The target is a rhodanese-like domain-containing protein from Ruminococcus, and the binder is an antibody Fv.

Target sequence, numbered from 1: MSELEMISAKMLDAYRKRNDTLLIDLRSAEEYFRYHIPGARHIDYEDTEALFGLPKNKEIILYCERGASSMARAKEMAKSGYNVKSMIGGIHAYRADASH
Starting binder, heavy-chain then light-chain, each numbered sequentially from 1: VH: DVQLQESGPSLVKPSQTLSLTCSVTGDSIANGSWSWIRKFPGNRLEYMGYVEHDGETVYNPSLKSRISITRDTSKNQYYLDLNSVTTEDTATYYCANGGSEYWGQGTLVTVSA VL: DIVLTQSPATLSVTPGNSVSLSCRASQSVNKYLHWYQQKSHESPRLLIKYASTRASGIPSRFRGRGRGTRFRLSINSVETEDFGMYFCQQLSPDISTFGGGTKLEIK

In silico complex, binder last:
Amino acid sequence: MSELEMISAKMLDAYRKRNDTLLIDLRSAEEYFRYHIPGARHIDYEDTEALFGLPKNKEIILYCERGASSMARAKEMAKSGYNVKSMIGGIHAYRADASH
Amino acid sequence: DVQLQESGPSLVKPSQTLSLTCSVTGDSIANGSWSWIRKFPGNRLEYMGYVEHDGETVYNPSLKSRISITRDTSKNQYYLDLNSVTTEDTATYYCANGGSEYWGQGTLVTVSA
Amino acid sequence: DIVLTQSPATLSVTPGNSVSLSCRASQSVNKYLHWYQQKSHESPRLLIKYASTRASGIPSRFRGRGRGTRFRLSINSVETEDFGMYFCQQLSPDISTFGGGTKLEIK
């Protein structure tokens, strides 16, 4: 099986600040509005119509709570020709980073 | 059970800075985003801004030159500073969590000479 | 800014009758809309979160529906404690906004 494109929590801040990048939070709406990574947009994990409606000419970075759900969706989107990465360890790892 | 409580002066003179504190219990403020909302006489609600879990802020553009929201995670408190107030800033001020599910009881601040 | 327009501004009802309150958004807010009740000298009380989910402790006579730009709050068999102001709020990663409110009053 091909290896997914993955990104560490430490690298995320450089990527999320680029204007050709979309950062997508796949957690529930309640979780997203309680807190999220700055600049993230919300798309429910189950809303595949919205996910596969994203532009293919942008770099898409997906995250969830701990990384498993975002990895699964990133695999599917990569097979469909999207430029997509999943963040290792999810927002949990992002918040545990000393710089956050 | 998240609980929020506003504190600060109830009377502020024009041109001064309005400073309020929100004390949070039942959760760490490092684990969420936290907002300030005000209600004017006449029942109009205005979302003023919020501070994210990493300390970044988002402010209502109508207030951007005058508003500052800060926090102290060691005290589990976050703060509102609103500079150069006028009588039009008289309102009941609420703190609330991200998602606006939990609100404080509100504190009336009157701006008067 | 996303503008929320609530209608009617005032709704007079006899207890026991049912009512429906409207909130319209100037652009789509998906399901990210809350409904609040606020009585004089109290903080807002969350009734419905995310368009249709009742908040904890809210009686089943309160029901929300809608998605996108059109939302309604229904109150079946209005009780005397239900009179007061009702607000909708859209949630946004930028700045959230509120509707102007509907006053529910006794007929």
């Amino acid at each position: 099986m091909s290896e997914l494109e993955m990104i560490s929590a430490k690298m995320l801040d450089a990527y999320r600040k680029r204007n050709d990048t979309l950062l997508i939070d796949l957690r529930s709406a309640e979780e997203y509005f309680r807190y999220h990574i700055p600049g993230a947009r919300h798309i429910d994990y189950e809303d595949t119509e919205a996910l596969f409606g994203l532009p293919k000419n942008k770099e898409i970075i997906l995250y969830c709570e701990r990384g498993a759900s975002s990895m699964a969706r990133a695999k599917e989107m990569a097979k469909s020709g999207y430029n997509v990465k999943s963040m290792i360890g999810g927002i949990h790892a992002y918040r545990a980073d000393a710089s956050h | 059970d998240v609980q929020l409580q506003e504190s600060g002066p109830s009377l502020v003179k024009p041109s001064q800075t309005l400073s309020l504190t929100c004390s949070v219990t039942g959760d760490s403020i490092a684990n969420g985003s936290w907002s300030w909302i005000r209600k004017f006489p006449g029942n109009r609600l205005e979302y003023m801004g919020y501070v994210e879990h990493d300390g970044e802020t988002v402010y209502n553009p109508s207030l951007k030159s005058r508003i500052s929201i800060t926090r102290d995670t060691s005290k589990n408190q976050y703060y509102l500073d609103l500079n150069s107030v006028t009588t039009e800033d008289t309102a009941t001020y609420y703190c609330a969590n991200g998602g606006s599910e939990y609100w404080g009881q509100g504190t009336l601040v009157t701006v008067s000479a | 800014d996303i503008v929320l327009t609530q209608s009617p501004a005032t709704l007079s009802v006899t207890p026991g009758n049912s009512v429906s309150l409207s909130c319209r958004a100037s652009q789509s807010v998906n399901k990210y809309l809350h409904w609040y009740q606020q009585k004089s000298h109290e903080s807002p009380r969350l009734l419905i979160k995310y368009a249709s989910t009742r908040a904890s402790g809210i009686p089943s006579r309160f029901r929300g529906r809608g998605r996108g730009t059109r939302f309604r709050l229904s109150i079946n068999s209005v009780e005397t404690e239900d009179f007061g102001m009702y607000f909708c709020q859209q949630l946004s990663p930028d700045i959230s906004t509120f509707g102007g409110g509907t006053k529910l009053e006794i007929k």

Every structure and every effect on binding described here comes from computation; none has been measured.

## Trial 1: light-chain residue 92

Affinity for the target after light-chain p.Ser92Arg: predicted to be reduced, by a clear but not extreme margin. The starting design remains the running best.

Ser92 sits in CDR-L3, where its small side chain only grazes the target's Phe33. With Arg92 in its place, the model no longer settles on a reliable placement for the residue, so there are no new contacts to read. A likely reason is that a long, charged side chain is hard to fit where a small one had only a marginal role beside an aromatic residue.

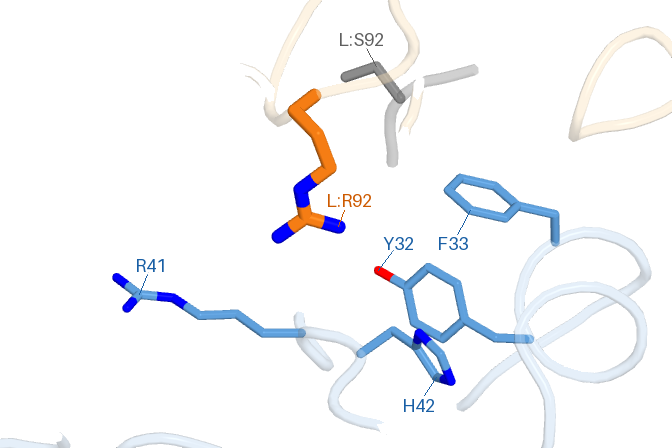
Light-chain p.Ser92Arg, old side chain in gray and new one in orange, with the target's Tyr32, Phe33, Arg41 and His42 in blue. The close-ups each come from a single predicted structure, whose polar contacts are dashed; the text goes by what most predictions agree on, which may be fewer bonds.

## Trial 2: light-chain residue 50

Entry note: the light-chain p.Tyr50Gln variant of this binder is predicted to bind the target far less tightly than the running best, which is kept.

Tyr50, in CDR-L2, lays its ring against the target's Ala29, Glu30 and Phe33. Gln50 has no dependable modelled position, so its own contacts can't be described. What the swap certainly removes is the aromatic ring. Glutamine is polar and flexible, and it probably makes a poor substitute against a surface that includes Phe33.

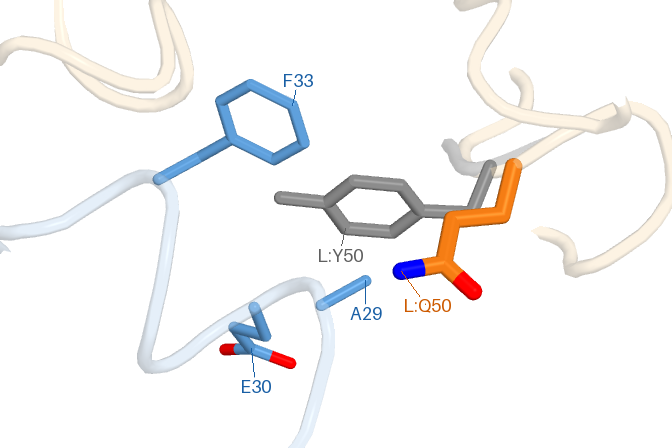
Light-chain p.Tyr50Gln, laid onto the earlier design's pose, with the target's Ala29, Glu30 and Phe33.

## Trial 3: light-chain residue 50 again

Variant light-chain p.Tyr50Lys, scored against the target: a large predicted loss in affinity. The running best is unchanged.

The position is the same, and so are the contacts at stake: the tyrosine's packing on the target's Ala29, Glu30 and Phe33. Lysine brings a positive charge that could in principle suit Glu30, but the model does not place it with any certainty. Light-chain Lys49, next door, already forms a salt bridge with that glutamate. Since neither a neutral polar side chain nor a positive one is tolerated here, the inference is that the aromatic ring matters more than charge.

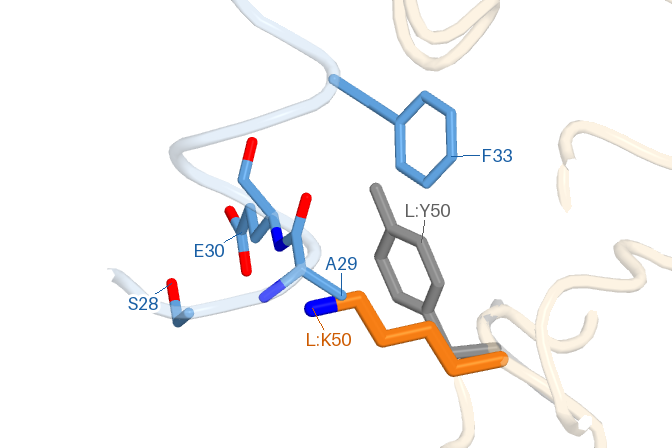
Light-chain p.Tyr50Lys, laid onto the earlier design's pose, with the target's Ser28, Ala29, Glu30 and Phe33.

## Trial 4: light-chain residue 32

Swapped into the running best, the light-chain p.Tyr32Phe change is predicted to impair binding to the target severely. It is not carried forward.

Tyr32 belongs to CDR-L1. It packs on the target's Ala29, Phe33 and His42, and it also hydrogen-bonds to His42. Phenylalanine keeps the ring and drops only the hydroxyl, yet the variant's pose at this site is too uncertain to interpret. The size of the predicted loss suggests that the hydroxyl, and with it the hydrogen bond to His42, is a substantial part of what this tyrosine offers.

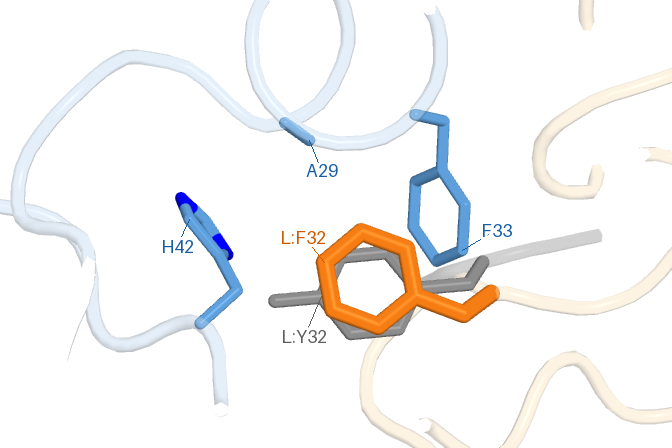
Light-chain p.Tyr32Phe with the target's Ala29, Phe33 and His42.

## Trial 5: light-chain residue 91

Affinity for the target after light-chain p.Leu91Phe: predicted to be greatly reduced. The running best stands.

Leu91, in CDR-L3, packs on the target's Phe33. Phenylalanine is also hydrophobic, so the swap preserves the general chemistry while adding bulk and changing shape. No trustworthy position emerges for Phe91. The plausible reading is a problem of size: the space beside Phe33 appears to suit leucine and to have little room for a larger ring.

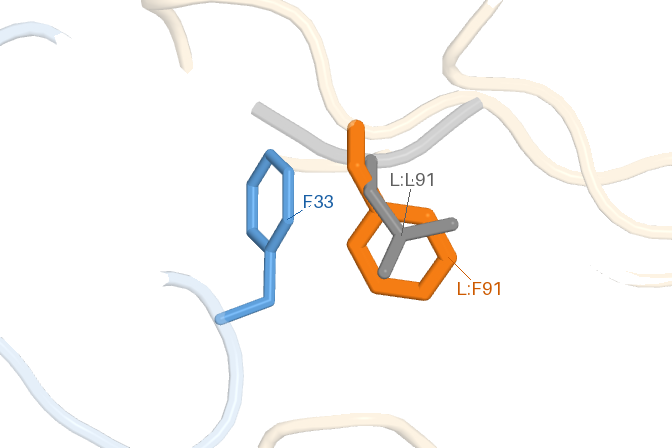
Light-chain p.Leu91Phe, laid onto the earlier design's pose, with the target's Phe33.

## Trial 6: heavy-chain residue 52

Entry note: the heavy-chain p.Glu52Tyr variant of this binder is predicted to bind the target far more tightly than the running best, and it takes over that role.

Glu52, in CDR-H2, makes one hydrogen bond, from its side chain to the backbone of the target's His36. Tyr52 hydrogen-bonds to His36, packs on His36 and Pro38, and reaches the backbone of Gly39 with a further hydrogen bond. Nearby, heavy-chain His53 gains a hydrogen bond to the target's Tyr35 and packs on Tyr35 and Pro38. There are costs: heavy-chain Ser33 loses its hydrogen bonds to Arg34, and heavy-chain Asp54 no longer packs on Pro38. The likely advantage is that tyrosine combines a broad aromatic face with a polar group, where glutamate had offered only the polar contact.

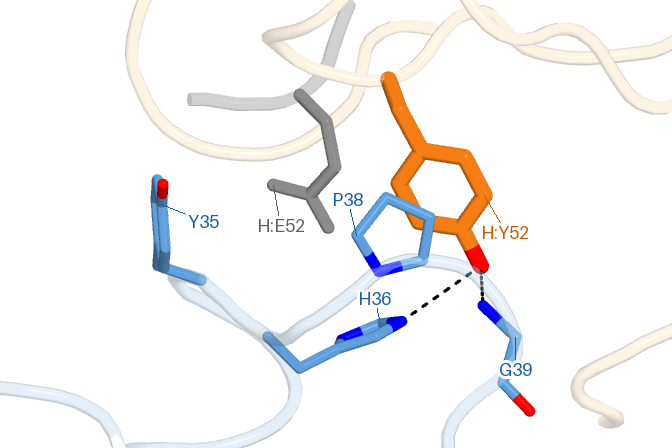
Heavy-chain p.Glu52Tyr with the target's Tyr35, His36, Pro38 and Gly39.

## Trial 7: heavy-chain residue 53

Variant heavy-chain p.His53Tyr, scored against the target: a large predicted loss in affinity. The design carrying Tyr52 remains the running best.

His53, beside Tyr52 in CDR-H2, hydrogen-bonds to the target's Tyr35 and Tyr94 and packs on Tyr35 and Pro38. Tyr53 still packs, now on Tyr35, His36 and Arg95, but both hydrogen bonds are gone. The salt bridge from heavy-chain Asp54 to the target's Arg16 also disappears, as does a hydrogen bond from light-chain Tyr50 to Glu30. Heavy-chain Ser33 regains a backbone pairing with Arg34. The larger ring seems to be no compensation for the lost polar contacts.

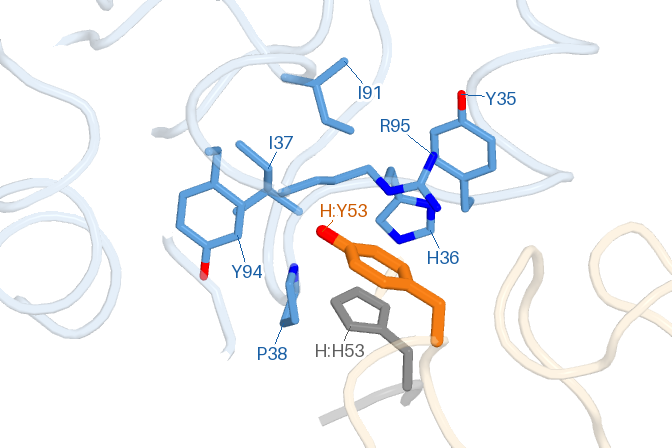
Heavy-chain p.His53Tyr with the target's Tyr35, His36, Ile37, Pro38, Ile91, Tyr94 and Arg95.

## Trial 8: heavy-chain residue 31

Swapped into the running best, the heavy-chain p.Asn31Met change is predicted to impair binding to the target, by a plain margin. The running best is retained.

Asn31, in CDR-H1, hydrogen-bonds to the target's Arg95. Met31 packs against the same arginine without that bond. Elsewhere, heavy-chain Glu101 gains a salt bridge with Arg34 and light-chain Tyr32 packs on Ala29, while hydrogen bonds are lost from heavy-chain Tyr52 to Gly39, from heavy-chain His53 to Tyr94 and from light-chain Tyr50 to Glu30. A nonpolar side chain is probably a weak partner for a charged arginine.

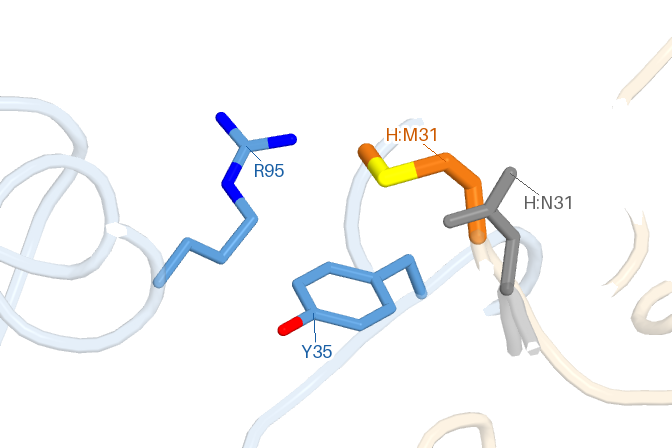
Heavy-chain p.Asn31Met with the target's Tyr35 and Arg95.

## Trial 9: heavy-chain residue 101

Affinity for the target after heavy-chain p.Glu101Phe: predicted to be greatly reduced. The running best does not change.

Glu101 lies in CDR-H3, close to the target's Glu30, which carries the same negative charge. Phe101 removes that apparent clash of charges and packs on the target's Phe33, so a gain might seem reasonable. Two hydrogen bonds do vanish elsewhere, from heavy-chain His53 to Tyr94 and from light-chain Tyr50 to Glu30, but the listed contacts do not convincingly explain so large a predicted loss.

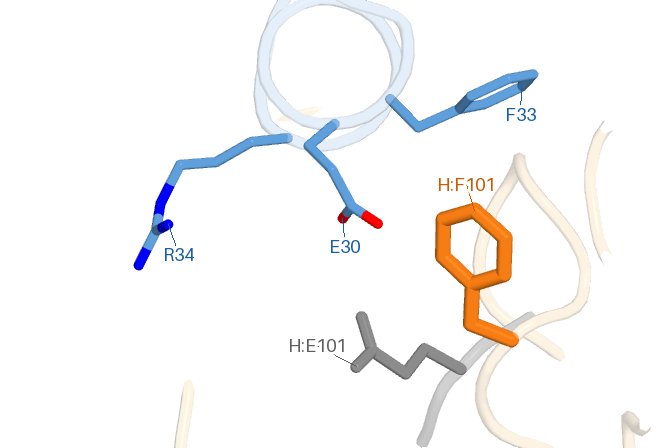
Heavy-chain p.Glu101Phe with the target's Glu30, Phe33 and Arg34.

## Trial 10: light-chain residue 32 again

Entry note: the light-chain p.Tyr32Ser variant of this binder is predicted to bind the target far less tightly than the running best, which is kept.

In the running best, Tyr32 packs on the target's Phe33 and His42 and hydrogen-bonds to His42, including its backbone. Serine retains a hydroxyl but gives up the ring and the reach, and the model offers no clear position for it. Phenylalanine, which keeps the ring without the hydroxyl, also fares far worse in prediction. Together, the two variants suggest that this site needs both features on one side chain.

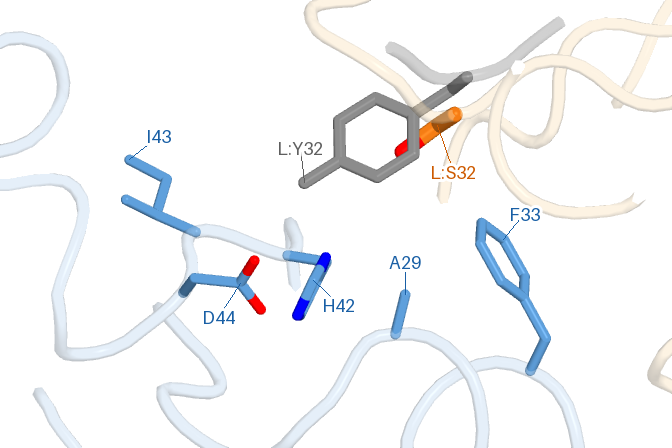
Light-chain p.Tyr32Ser with the target's Ala29, Phe33, His42, Ile43 and Asp44.

## Trial 11: heavy-chain residue 32

Variant heavy-chain p.Gly32Gln, scored against the target: no real change in predicted affinity. The running best is not replaced.

Gly32, in CDR-H1, makes only slight contact with the target's Arg34 and Tyr35. Gln32 packs on Arg34, and heavy-chain Glu101 now packs on that arginine and forms a salt bridge with it, while heavy-chain Ser33 regains its backbone pairing there. Against this, heavy-chain Tyr52 loses its bond to the Gly39 backbone, heavy-chain Asp54 its salt bridge with Arg16, and light-chain Tyr50 its hydrogen bond to Glu30. The gains and losses may roughly cancel.

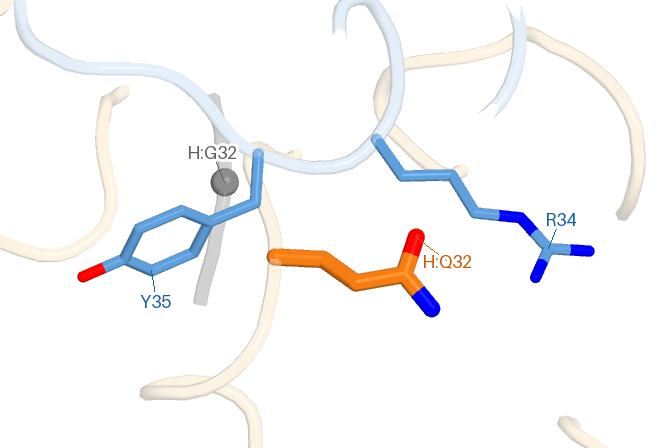
Heavy-chain p.Gly32Gln with the target's Arg34 and Tyr35.

## Trial 12: heavy-chain residue 31 again

Swapped into the running best, the heavy-chain p.Asn31Asp change is predicted to impair binding to the target, again by a plain margin. Asn31 stays.

Asp31 exchanges asparagine's hydrogen bond to the target's Arg95 for a salt bridge, and it also packs on Tyr35. On paper that looks like an improvement. The only listed loss is the hydrogen bond from light-chain Tyr50 to Glu30, which also goes missing in the neutral p.Gly32Gln variant. The contacts therefore leave this result unexplained.

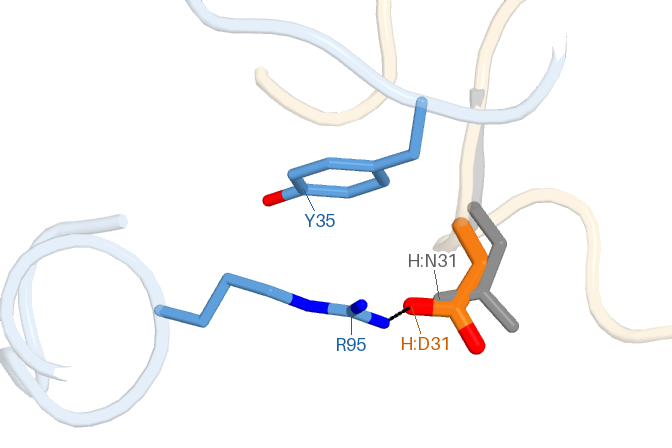
Heavy-chain p.Asn31Asp with the target's Tyr35 and Arg95.

## Trial 13: heavy-chain residue 98

Affinity for the target after heavy-chain p.Gly98Leu: predicted to be improved, by a plain margin. This variant becomes the running best.

Gly98, in CDR-H3, has no lasting contact with the target. Leu98 packs on the target's Phe33. In exchange, light-chain Tyr32 no longer packs on Phe33, and light-chain Tyr50 loses its hydrogen bond to Glu30. The probable benefit is a hydrophobic side chain placed against an aromatic one, at a position that had been contributing nothing directly.

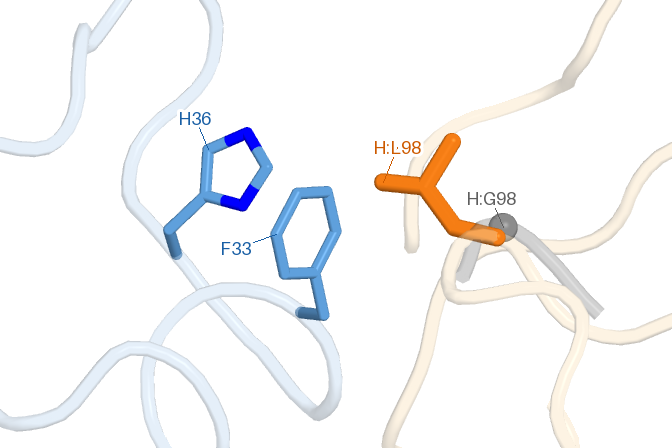
Heavy-chain p.Gly98Leu with the target's Phe33 and His36.

## Trial 14: heavy-chain residue 33

Entry note: the heavy-chain p.Ser33Ile variant of this binder is predicted to bind the target more tightly than the running best, by a plain margin, and it is carried forward.

Ser33, in CDR-H1, has little more than a glancing contact with the target's Arg34. Ile33 packs on Tyr35 and His36. Three hydrogen bonds drop out: heavy-chain Tyr52 to the Gly39 backbone, heavy-chain His53 to Tyr94, and light-chain Tyr32 to the His42 backbone. The added hydrophobic packing presumably outweighs them.

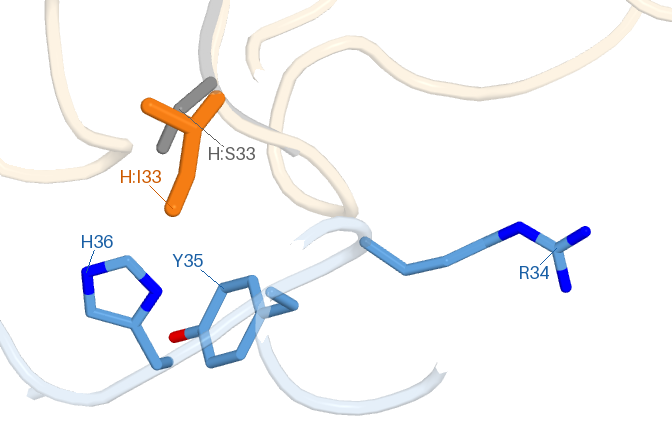
Heavy-chain p.Ser33Ile with the target's Arg34, Tyr35 and His36.

## Trial 15: heavy-chain residue 52 again

Variant heavy-chain p.Tyr52Ser, scored against the target: a large predicted loss in affinity. Tyr52 is kept.

Here Tyr52 hydrogen-bonds to the target's His36 and packs on His36 and Pro38. Ser52 is left with a faint contact to Pro38. Serine is polar but too small to replace the ring, which fits the earlier prediction that tyrosine outperforms glutamate at this position.

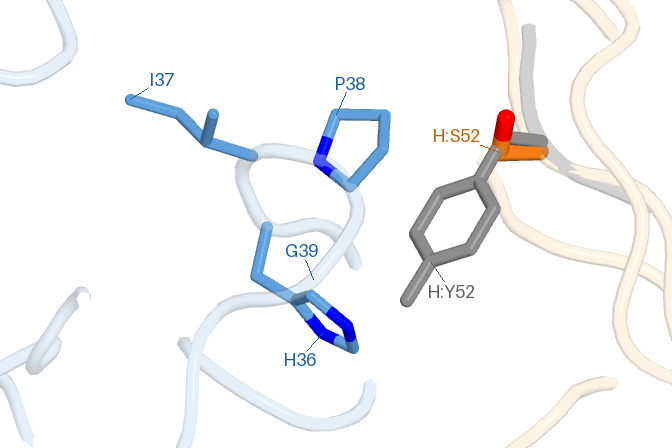
Heavy-chain p.Tyr52Ser with the target's His36, Ile37, Pro38 and Gly39.

## Where the design ends up

The overall best is the design from trial 14. It differs from the start by three heavy-chain swaps, p.Glu52Tyr, p.Gly98Leu and p.Ser33Ile, and is predicted to bind far more tightly than the starting binder.

Best design, heavy-chain then light-chain: VH: DVQLQESGPSLVKPSQTLSLTCSVTGDSIANGIWSWIRKFPGNRLEYMGYVYHDGETVYNPSLKSRISITRDTSKNQYYLDLNSVTTEDTATYYCANLGSEYWGQGTLVTVSA VL: DIVLTQSPATLSVTPGNSVSLSCRASQSVNKYLHWYQQKSHESPRLLIKYASTRASGIPSRFRGRGRGTRFRLSINSVETEDFGMYFCQQLSPDISTFGGGTKLEIK

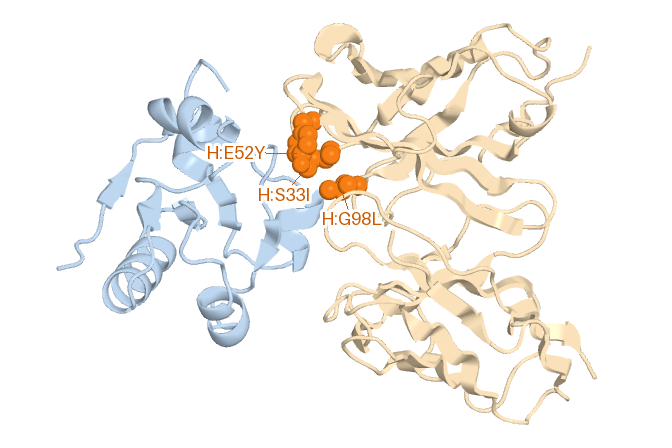
The whole complex, target in pale blue and binder in pale orange, with the side chains that differ from the start as orange spheres.

## What this target wants from a binder

The predictions favor a binder that covers the target's Phe33 with well-fitted hydrophobic and aromatic side chains. Light-chain Tyr50 should stay aromatic, since glutamine and lysine both fare far worse. Light-chain Leu91 should not grow into phenylalanine, while heavy-chain Leu98 is a useful addition. Light-chain Tyr32 appears to need both its ring and its hydroxyl, facing Phe33 and His42.

Along the target's Tyr35 to Pro38 stretch, tyrosine is the best of the three residues tried at heavy-chain 52, ahead of glutamate and serine. Isoleucine at heavy-chain 33 adds packing, and histidine at heavy-chain 53 is favored over tyrosine.

At heavy-chain 31, facing the target's Arg95, asparagine is preferred to methionine and aspartate; the aspartate result shows that a salt bridge alone does not guarantee a gain. Heavy-chain Glu101 is best left in place rather than changed to phenylalanine, though the reason is unclear. Heavy-chain Gly32 tolerates glutamine without benefit, and arginine at light-chain 92 is best avoided.